The starting design is a 70-residue minibinder with four strands, modelled against a Trichomonas vaginalis protein annotated as bacteriophage T5 Orf172 DNA-binding domain-containing protein. Nothing here has been measured: the structures and the effects of every change are computer predictions.

Target: MISVKFYGTAAYLIDKSLIPIVLLWLDPVVGYNFITYGSFNTERCSEGLLYIVQKPKDFNTKRYKIGRTYNITLRYDSSVNRVKVVLVNDMRAAETELLEKFEKMYGAPIKGKETFEVDEIDKAIKLFDEVAEKYM

Starting design: SEFSKSPLEQGFQLVSIHYEEGDDEDDPPSFIFIFKKGNNVIEVYIARDADDKSGDIYPLKIELFRRLRQ

In silico complex, binder last:
């Protein structure tokens, strides 16, 4: 487990025409590839985080969102209630099974694909842990 | 401040680039550039602005972390 200490955050809104300059600033090879070929290499990692969160718009409701991410801190700021977050080895397979189990227990998702109406969050956490443990 | 110079100019190395698919409504797709220098991590987000109907404006978020050794 790696601990992280947060030093600072900067946020900017930039015109899309500046994206090549930003990429060159980040890494000359990445920028060159983007300008020349319209693309650059990325990686996909099977290891990641499985989560239950509640967004501020859903506070004091029974609505909870489940999902996966490479980095929960970058995905959601501190305003989001992180009900449960677990590191898993195959986060896409884990999420697929979790969505199936949640749909079976709680019915079809509300709007989109990943938000559920959950009667008792403690039972949902137990179901989440059961699924996550299989992919640890 | 510490973000006026690029991560490379500060002595960081680019170690990975991730693409994170977003949800449709609240979470636009993004690229995450991860730079490391010893215990320090800089993560740079470049994402599409879901609210920008023109497609001309992109959020750029830069976060500096320090990873503590265990």
């Amino acid at each position: 487990m790696i601990s992280v200490k947060f030093y600072g955050t900067a946020a900017y809104l930039i015109d899309k025409s500046l994206i090549p300059i930003v990429l060159l600033w980040l890494d000359p090879v990445v920028g060159y590839n983007f300008i020349t070929y319209g693309s650059f290499n990325t990686e996909r990692c099977s290891e990641g985080l499985l989560y239950i969160v509640q967004k501020p718009k859903d506070f004091n409701t029974k609505r909870y969102k489940i999902g996966r991410t490479y980095n929960i801190t970058l995905r959601y700021d501190s305003s989001v209630n992180r009900v449960k977050v677990v590191l898993v080895n195959d986060m896409r397979a884990a999420e697929t099974e979790l969505l199936e189990k949640f749909e079976k227990m709680y019915g079809a998702p509300i709007k989109g694909k990943e938000t559920f109406e959950v009667d008792e969050i403690d039972k949902a956490i137990k179901l989440f842990d059961e699924v996550a443990e299989k992919y640890m | 401040s510490e973000f006026s110079k690029s991560p490379l100019e500060q002595g960081f190395q680019l170690v990975s680039i991730h693409y994170e698919e977003g949800d449709d409504e609240d979470d636009p797709p993004s690229f995450i550039f991860i730079f490391k220098k010893g215990n320090n991590v800089i993560e740079v987000y470049i994402a599409r602005d879901a609210d920008d109907k023109s497609g001309d404006i992109y959020p750029l978020k830069i976060e500096l972390f320090r990873r503590l050794r265990q």

The binder's fourth strand pairs with the target's backbone at Tyr7 and Gly8, and its first strand does so at target Glu43. Between them, binder Phe33, Phe35, Val44 and Ile46 rest against a target helix around Leu26. An acidic stretch of the binder, from Glu20 to Asp27, reaches the target's Lys55, Lys57, Lys65, Arg68 and Arg75. Each candidate changes one or two binder residues and is compared with the parent, the best design up to that point.

The first candidate combines His18→Asn in the first strand with Glu63→Gln in the fourth, and ranks better. His18 only grazes the target, whereas Asn18 lies against its Tyr70. Glu63 is similarly detached, but Gln63 settles against target Thr9 and Leu74 and hydrogen-bonds to Asn71 and Thr73. A neutral amide is probably easier to tuck in there than a charge, though either change could account for the gain. Both are carried forward.

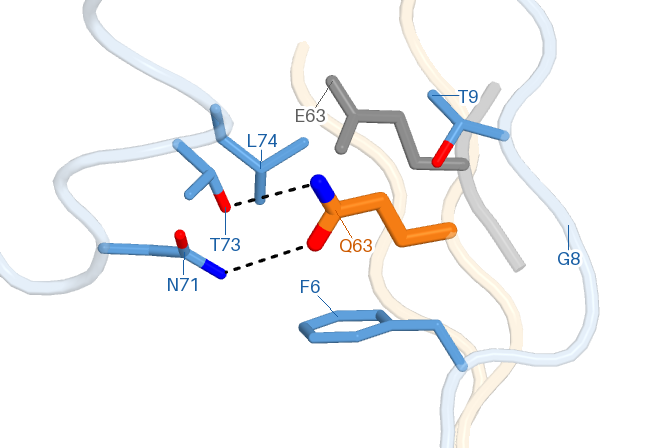
Glu63→Gln near target Thr9, Asn71, Thr73 and Leu74, with the old side chain gray, the new one orange and target residues blue. The close-ups each come from a single predicted structure, whose polar contacts are dashed; the description keeps to bonds found in a majority of the models.

Pro28→Asp with Gln63→Leu ranks far worse, and the model can no longer place the binder reliably. Loop residue Pro28 has no consistent contact to lose, although proline may help shape its loop. Leucine at 63 cannot make glutamine's hydrogen bonds to target Asn71 and Thr73, which is a plausible cause but not a separately tested one here.

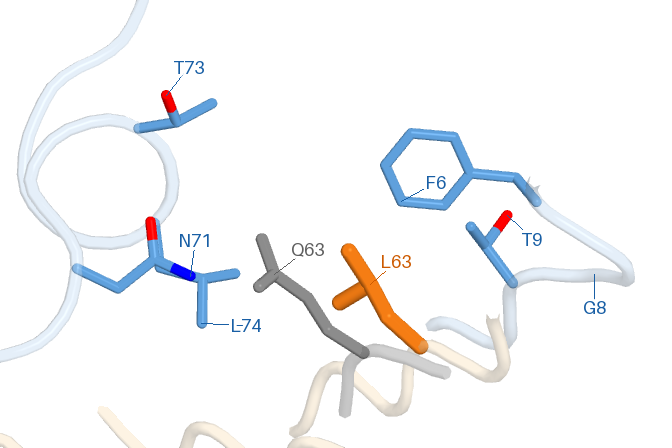
Gln63→Leu beside target Thr9, Asn71, Thr73 and Leu74.

Pairing Lys5→Trp with Leu64→Asp is expected to hurt badly, leaving no dependable pose. Lys5 merely brushes target Trp25. Leu64, however, pairs through its backbone with target Tyr7 and Gly8 and leans on the Tyr7 ring. Aspartate is a poor strand former and would bring charge to that contact, so I suspect it more than the tryptophan.

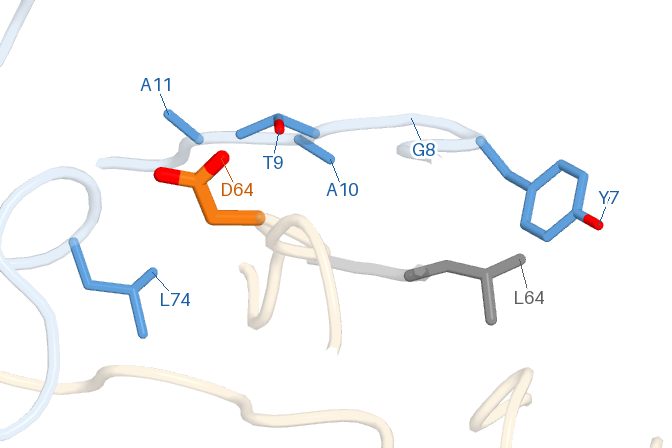
Leu64→Asp, laid onto the parent's pose, near target Tyr7 and Gly8.

With Leu14→Ile and Leu60→Glu, the design ranks far worse and has no trustworthy placement. In the parent, Leu14 touches target Asp27, while Leu60 pairs with the backbone of target Tyr12 and nestles among Tyr12, Ile14 and Val22. Burying a carboxylate in that hydrophobic patch looks costlier than exchanging leucine for its isomer, though the pair cannot be separated.

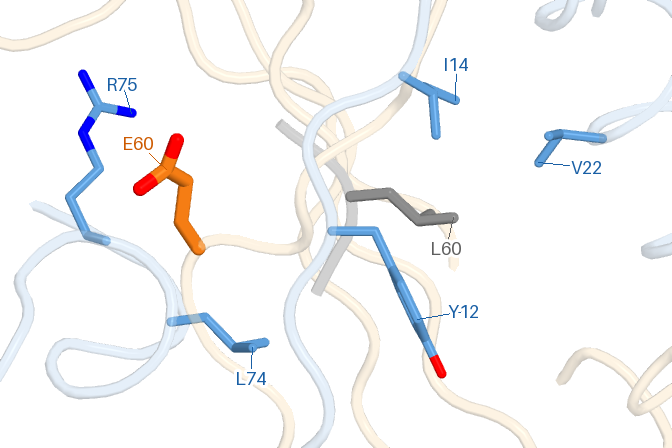
Leu60→Glu, laid onto the parent's pose, among target Tyr12, Ile14 and Val22.

Tyr45→Glu together with Arg66→Glu leaves the ranking about level. Glu45, in the third strand, touches target Leu74 as the tyrosine does. Glu66 keeps the backbone pairing with target Lys5 and the contact with Tyr7, to which it adds a hydrogen bond. Backbone bonds and side-chain methylenes seem to do the work here, which would explain why even a charge reversal is tolerated. The parent stays.

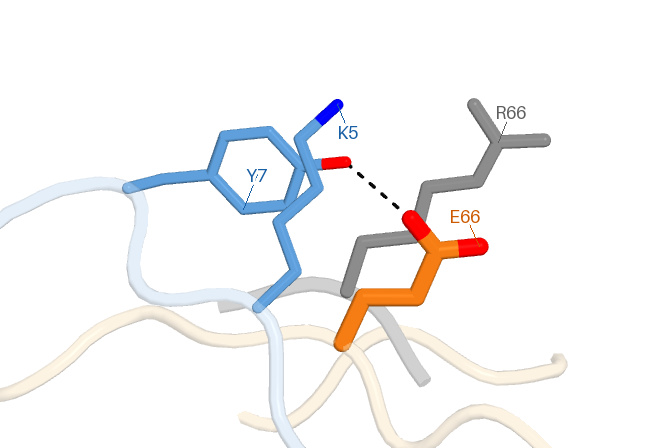
Arg66→Glu beside target Lys5 and Tyr7.

On its own, Gln63→Val ranks far worse. No convincing complex emerges, so the damage can be pinned on this position. Valine is short and nonpolar, unable to replace the hydrogen bonds to target Asn71 and Thr73. Since glutamate supports a pose and the leucine candidate does not, the site appears to need a long side chain with a polar tip.

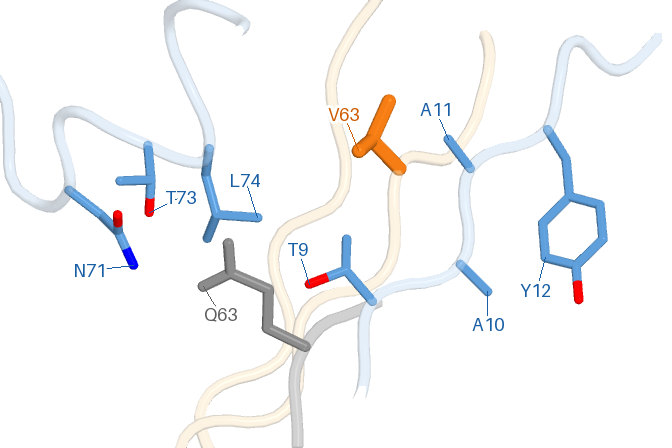
Gln63→Val, laid onto the parent's pose, near target Thr9, Asn71, Thr73 and Leu74.

Ile46→Met, in the third strand, is expected to hurt. Isoleucine sits loosely against target Ile19, Val22, Leu23 and Leu26. Methionine makes firmer contact with Leu23, while binder Ile32 loses touch with target Tyr70. The local contacts do not explain the decline; perhaps the branched isoleucine supports the strand better.

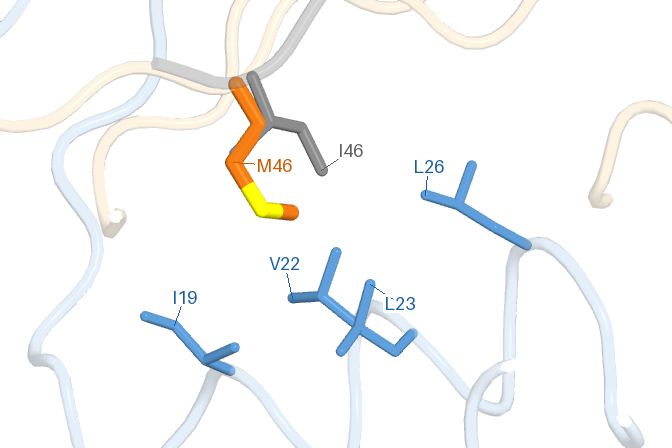
Ile46→Met facing target Ile19, Val22, Leu23 and Leu26.

The candidate carrying Tyr19→Lys and Ile57→Pro ranks worse. Tyr19 rests on target Thr42 and makes backbone hydrogen bonds with Glu43 and Arg92, whereas lysine only skims these residues. Proline gives up Ile57's contact with target Leu13 and fits poorly in a strand. Both binder edge strands loosen their hold, and either could be responsible.

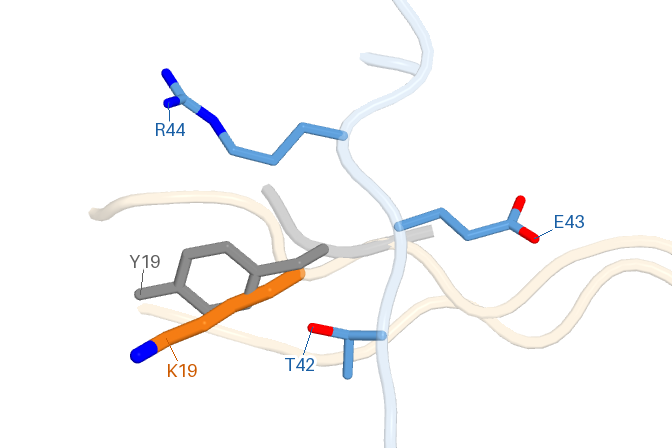
Tyr19→Lys near target Thr42, Glu43 and Arg44.

Leu8→Lys with Tyr45→Arg is expected to help. Lys8, in the opening loop, gives up leucine's contact with target Asp27 and just reaches Pro28. Arg45 keeps the contact with target Leu74 and extends along Arg75, despite their like charges. Nearby, binder Lys61 gains a hydrogen bond to the backbone of target Thr73, and Ile62 engages target Thr9 and Trp25. The benefit may lie in this resettling of the fourth strand, but it cannot be assigned to either change. This becomes the parent.

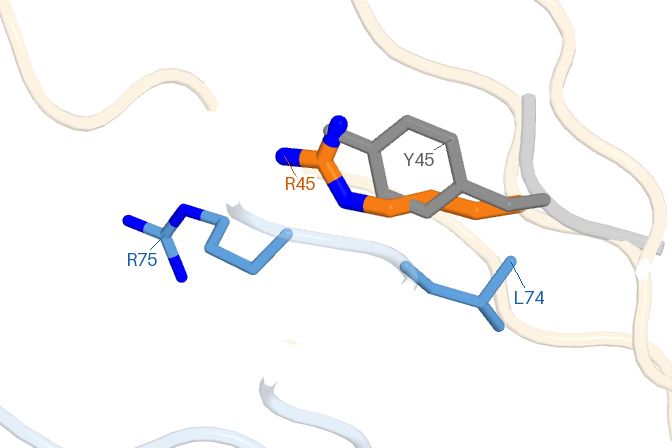
Tyr45→Arg beside target Leu74 and Arg75.

Changing both Phe65→Ser and Arg66→Ser ranks far worse, and the binder shifts on the target. Phe65 normally covers target Val4 and Phe6; Ser65 ends up by Leu74 instead. Ser66 pairs with target Gly8, where Arg66 pairs with Lys5, suggesting that the strand has slipped out of register. Losing the aromatic ring is a likely cause, although serine at 66 also removes the length that arginine and glutamate both lay against target Tyr7.

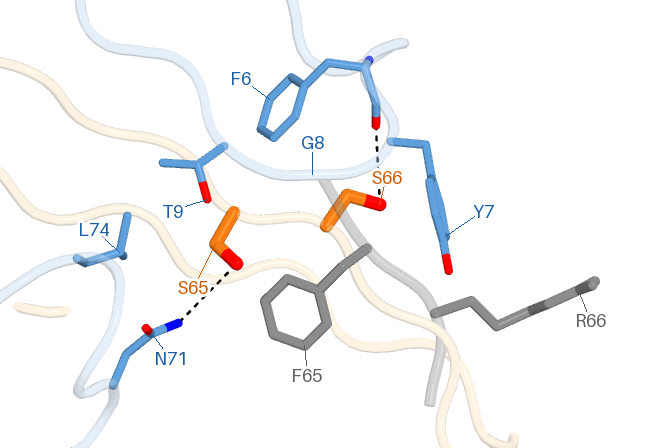
Phe65→Ser and Arg66→Ser, with the old binder laid onto the new pose, near target Phe6, Tyr7, Gly8 and Leu74.

Tyr19→Val plus Glu21→Gln ranks worse than the parent. Val19 touches target Thr42 but lacks tyrosine's contact with Arg44 and its backbone bonds to Glu43 and Arg92. Glu21 sits among target Arg44, Arg68 and Arg92, forming salt bridges that glutamine cannot; Gln21 is left with a backbone hydrogen bond to Arg75. Removing an acid from such a basic patch probably contributes to the loss.

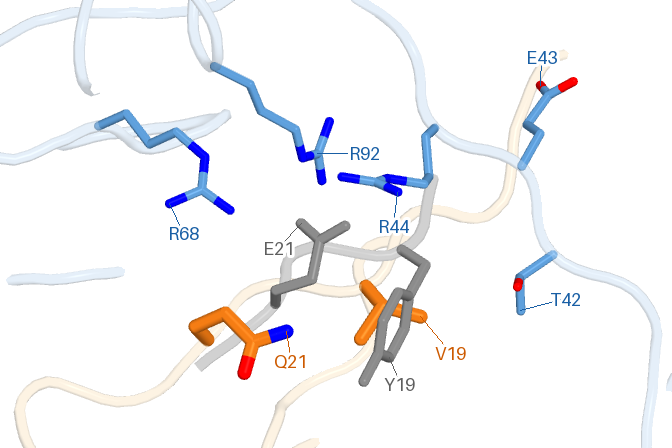
Tyr19→Val and Glu21→Gln near target Thr42, Glu43, Arg44, Arg68 and Arg92.

Leu14→Phe and Asn18→Tyr together make little difference to the ranking. Phe14 keeps the contact with target Asp27 and adds Val30. Tyr18 spreads over target Glu43, Arg44, Cys45 and Tyr70, but asparagine's hydrogen bond to the Cys45 backbone disappears, as do the backbone bonds of neighbouring Tyr19. Extra packing seems to be traded against hydrogen bonding, and neither change is kept.

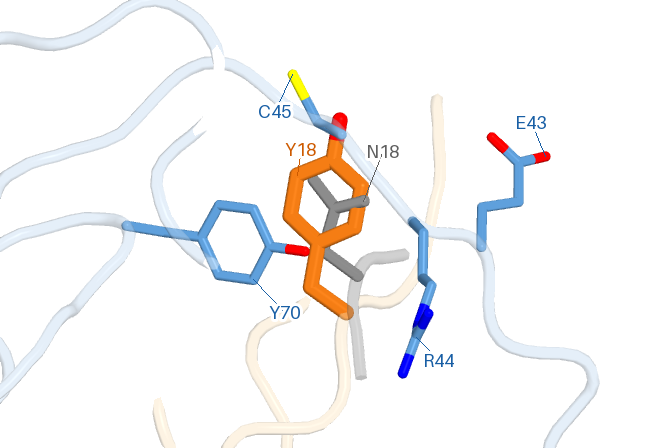
Asn18→Tyr against target Glu43, Arg44, Cys45 and Tyr70.

Phe35→Val, in the second strand, is expected to hurt. Valine still touches target Leu26, but with much less hydrophobic surface to offer. Binder Asn18 and Tyr19 also lose their hydrogen bonds to target Cys45 and Glu43. My reading is that the large ring fills space against the helix and helps seat the whole sheet.

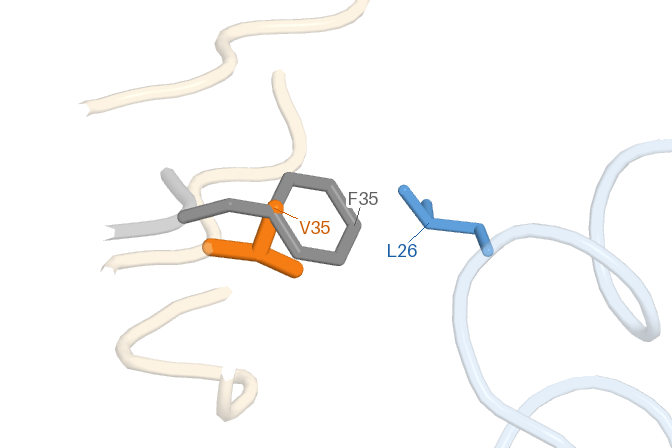
Phe35→Val beside target Leu26.

For Phe65→Tyr, the prediction is essentially unchanged. Tyrosine covers target Val4 and Phe6 just as phenylalanine does, with small gains and losses elsewhere. This fits the idea that the ring matters and the added hydroxyl is simply accommodated. The parent keeps its phenylalanine.

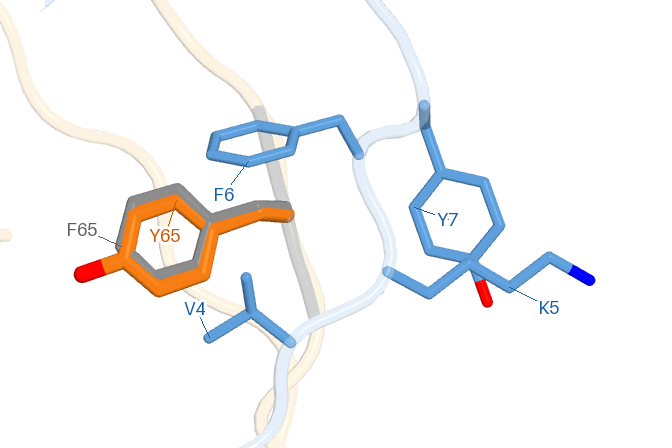
Phe65→Tyr near target Val4 and Phe6.

Glu21→Ser with Asp23→Asn, both in the acidic loop, ranks worse. Asn23 replaces an awkward approach to target Glu95 and Glu114 with a hydrogen bond to Glu114, which looks favourable in itself. Ser21, though, hardly reaches target Arg68 and forfeits the salt bridges to the arginine cluster, and Tyr19's backbone bonds go too. Both candidates that neutralize Glu21 fall back, which points to its charge, although neither tests it alone.

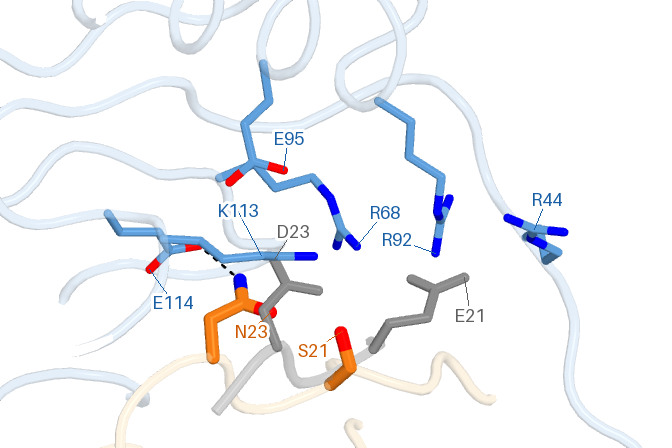
Glu21→Ser and Asp23→Asn near target Arg44, Arg68, Arg92, Glu95 and Glu114.

Taken alone, Asn18→Tyr ranks about the same as the parent. The ring again lies across target Glu43, Arg44, Cys45 and Tyr70, at the expense of the hydrogen bond to Cys45 and Tyr19's backbone bonds. That exchange therefore comes from position 18 and appears roughly even, implying that the earlier Leu14→Phe is close to neutral as well. Asn18 stays.

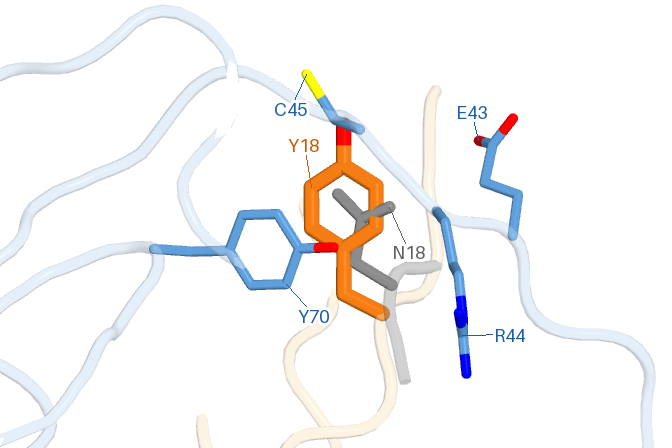
Asn18→Tyr alongside target Glu43, Arg44, Cys45 and Tyr70.

Asp49→Arg is expected neither to help nor to hurt, and is not kept. Either side chain at this loop position only brushes target Leu13. With no charged partner in contact, reversing the charge presumably has little to act on.

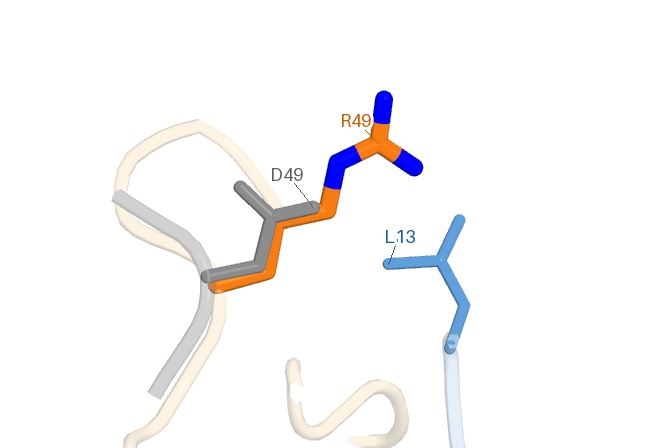
Asp49→Arg near target Leu13.

Arg67→Leu, near the end of the fourth strand, also ranks level with the parent. Arginine is only loosely associated with target Ser3 and Val4, while leucine finds a hydrophobic partner in Ile2. Meanwhile binder Ile62 loses its contacts with target Thr9 and Trp25, and Glu20 its salt bridge to target Arg75. These may offset the gain, and the parent is retained.

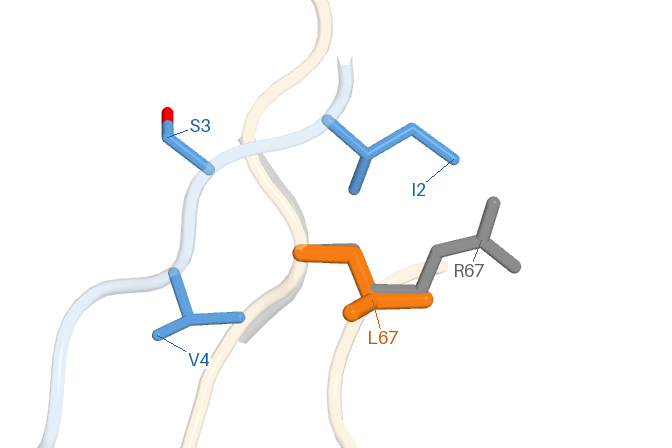
Arg67→Leu beside target Ile2, Ser3 and Val4.

Ile62→Phe, in the middle of the same strand, ranks better. Phenylalanine keeps the backbone pairing with target Ala10 and the contact with Trp25, and also reaches Tyr12. A backbone hydrogen bond to target Thr9 is lost, as is binder Leu60's packing on Tyr12, so the ring partly takes over from its neighbour. It probably fills the space between the target's two aromatic side chains better than isoleucine can. The change is kept.

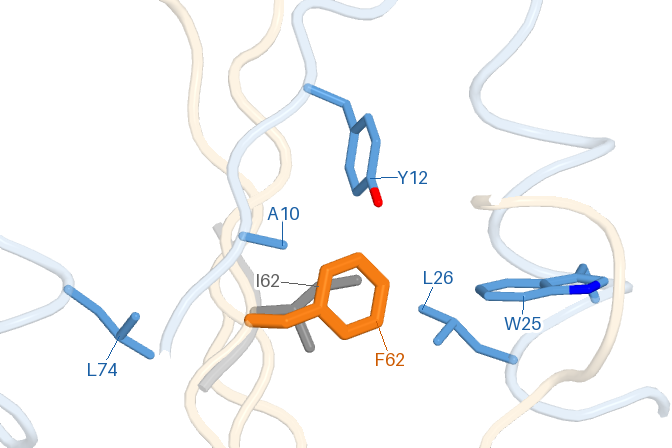
Ile62→Phe near target Ala10, Tyr12 and Trp25.

This last candidate is the best overall. It carries Leu8→Lys, His18→Asn, Tyr45→Arg, Ile62→Phe and Glu63→Gln, ranks far better than the starting design, and has a confidently predicted interface, in which Lys8 now forms a salt bridge with target Asp27.

Final design: SEFSKSPKEQGFQLVSINYEEGDDEDDPPSFIFIFKKGNNVIEVRIARDADDKSGDIYPLKFQLFRRLRQ

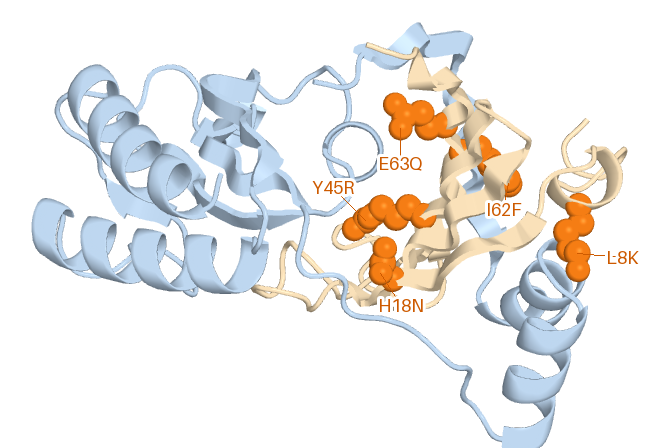
The final complex, with the target pale blue, the binder pale orange and side chains that differ from the start as orange spheres.

For this target, the predictions favor a binder whose edge strand pairs with the backbone from Tyr7 to Ile14 and carries well-matched side chains. The clearest preferences are glutamine at binder position 63, reaching toward target Asn71 and Thr73, and phenylalanine at 62, between target Tyr12 and Trp25. Evidence from paired changes also supports leucines at 60 and 64 and an aromatic ring at 65. Against the target helix around Leu26, phenylalanine at 35 and isoleucine at 46 are preferred to the replacements tried. At the other edge, the better designs keep Tyr19 and point an acid at 21 into target Arg44, Arg68 and Arg92, though neither is tested alone.

The predictions argue against nonpolar residues at 63, a smaller side chain at 35 and, less directly, acids at 60 or 64, serines at 65 and 66, and neutralizing Glu21. Binder positions 18, 49 and 67 tolerate the substitutions tried, and extra contacts at 18 and 67 bring no predicted gain in binding.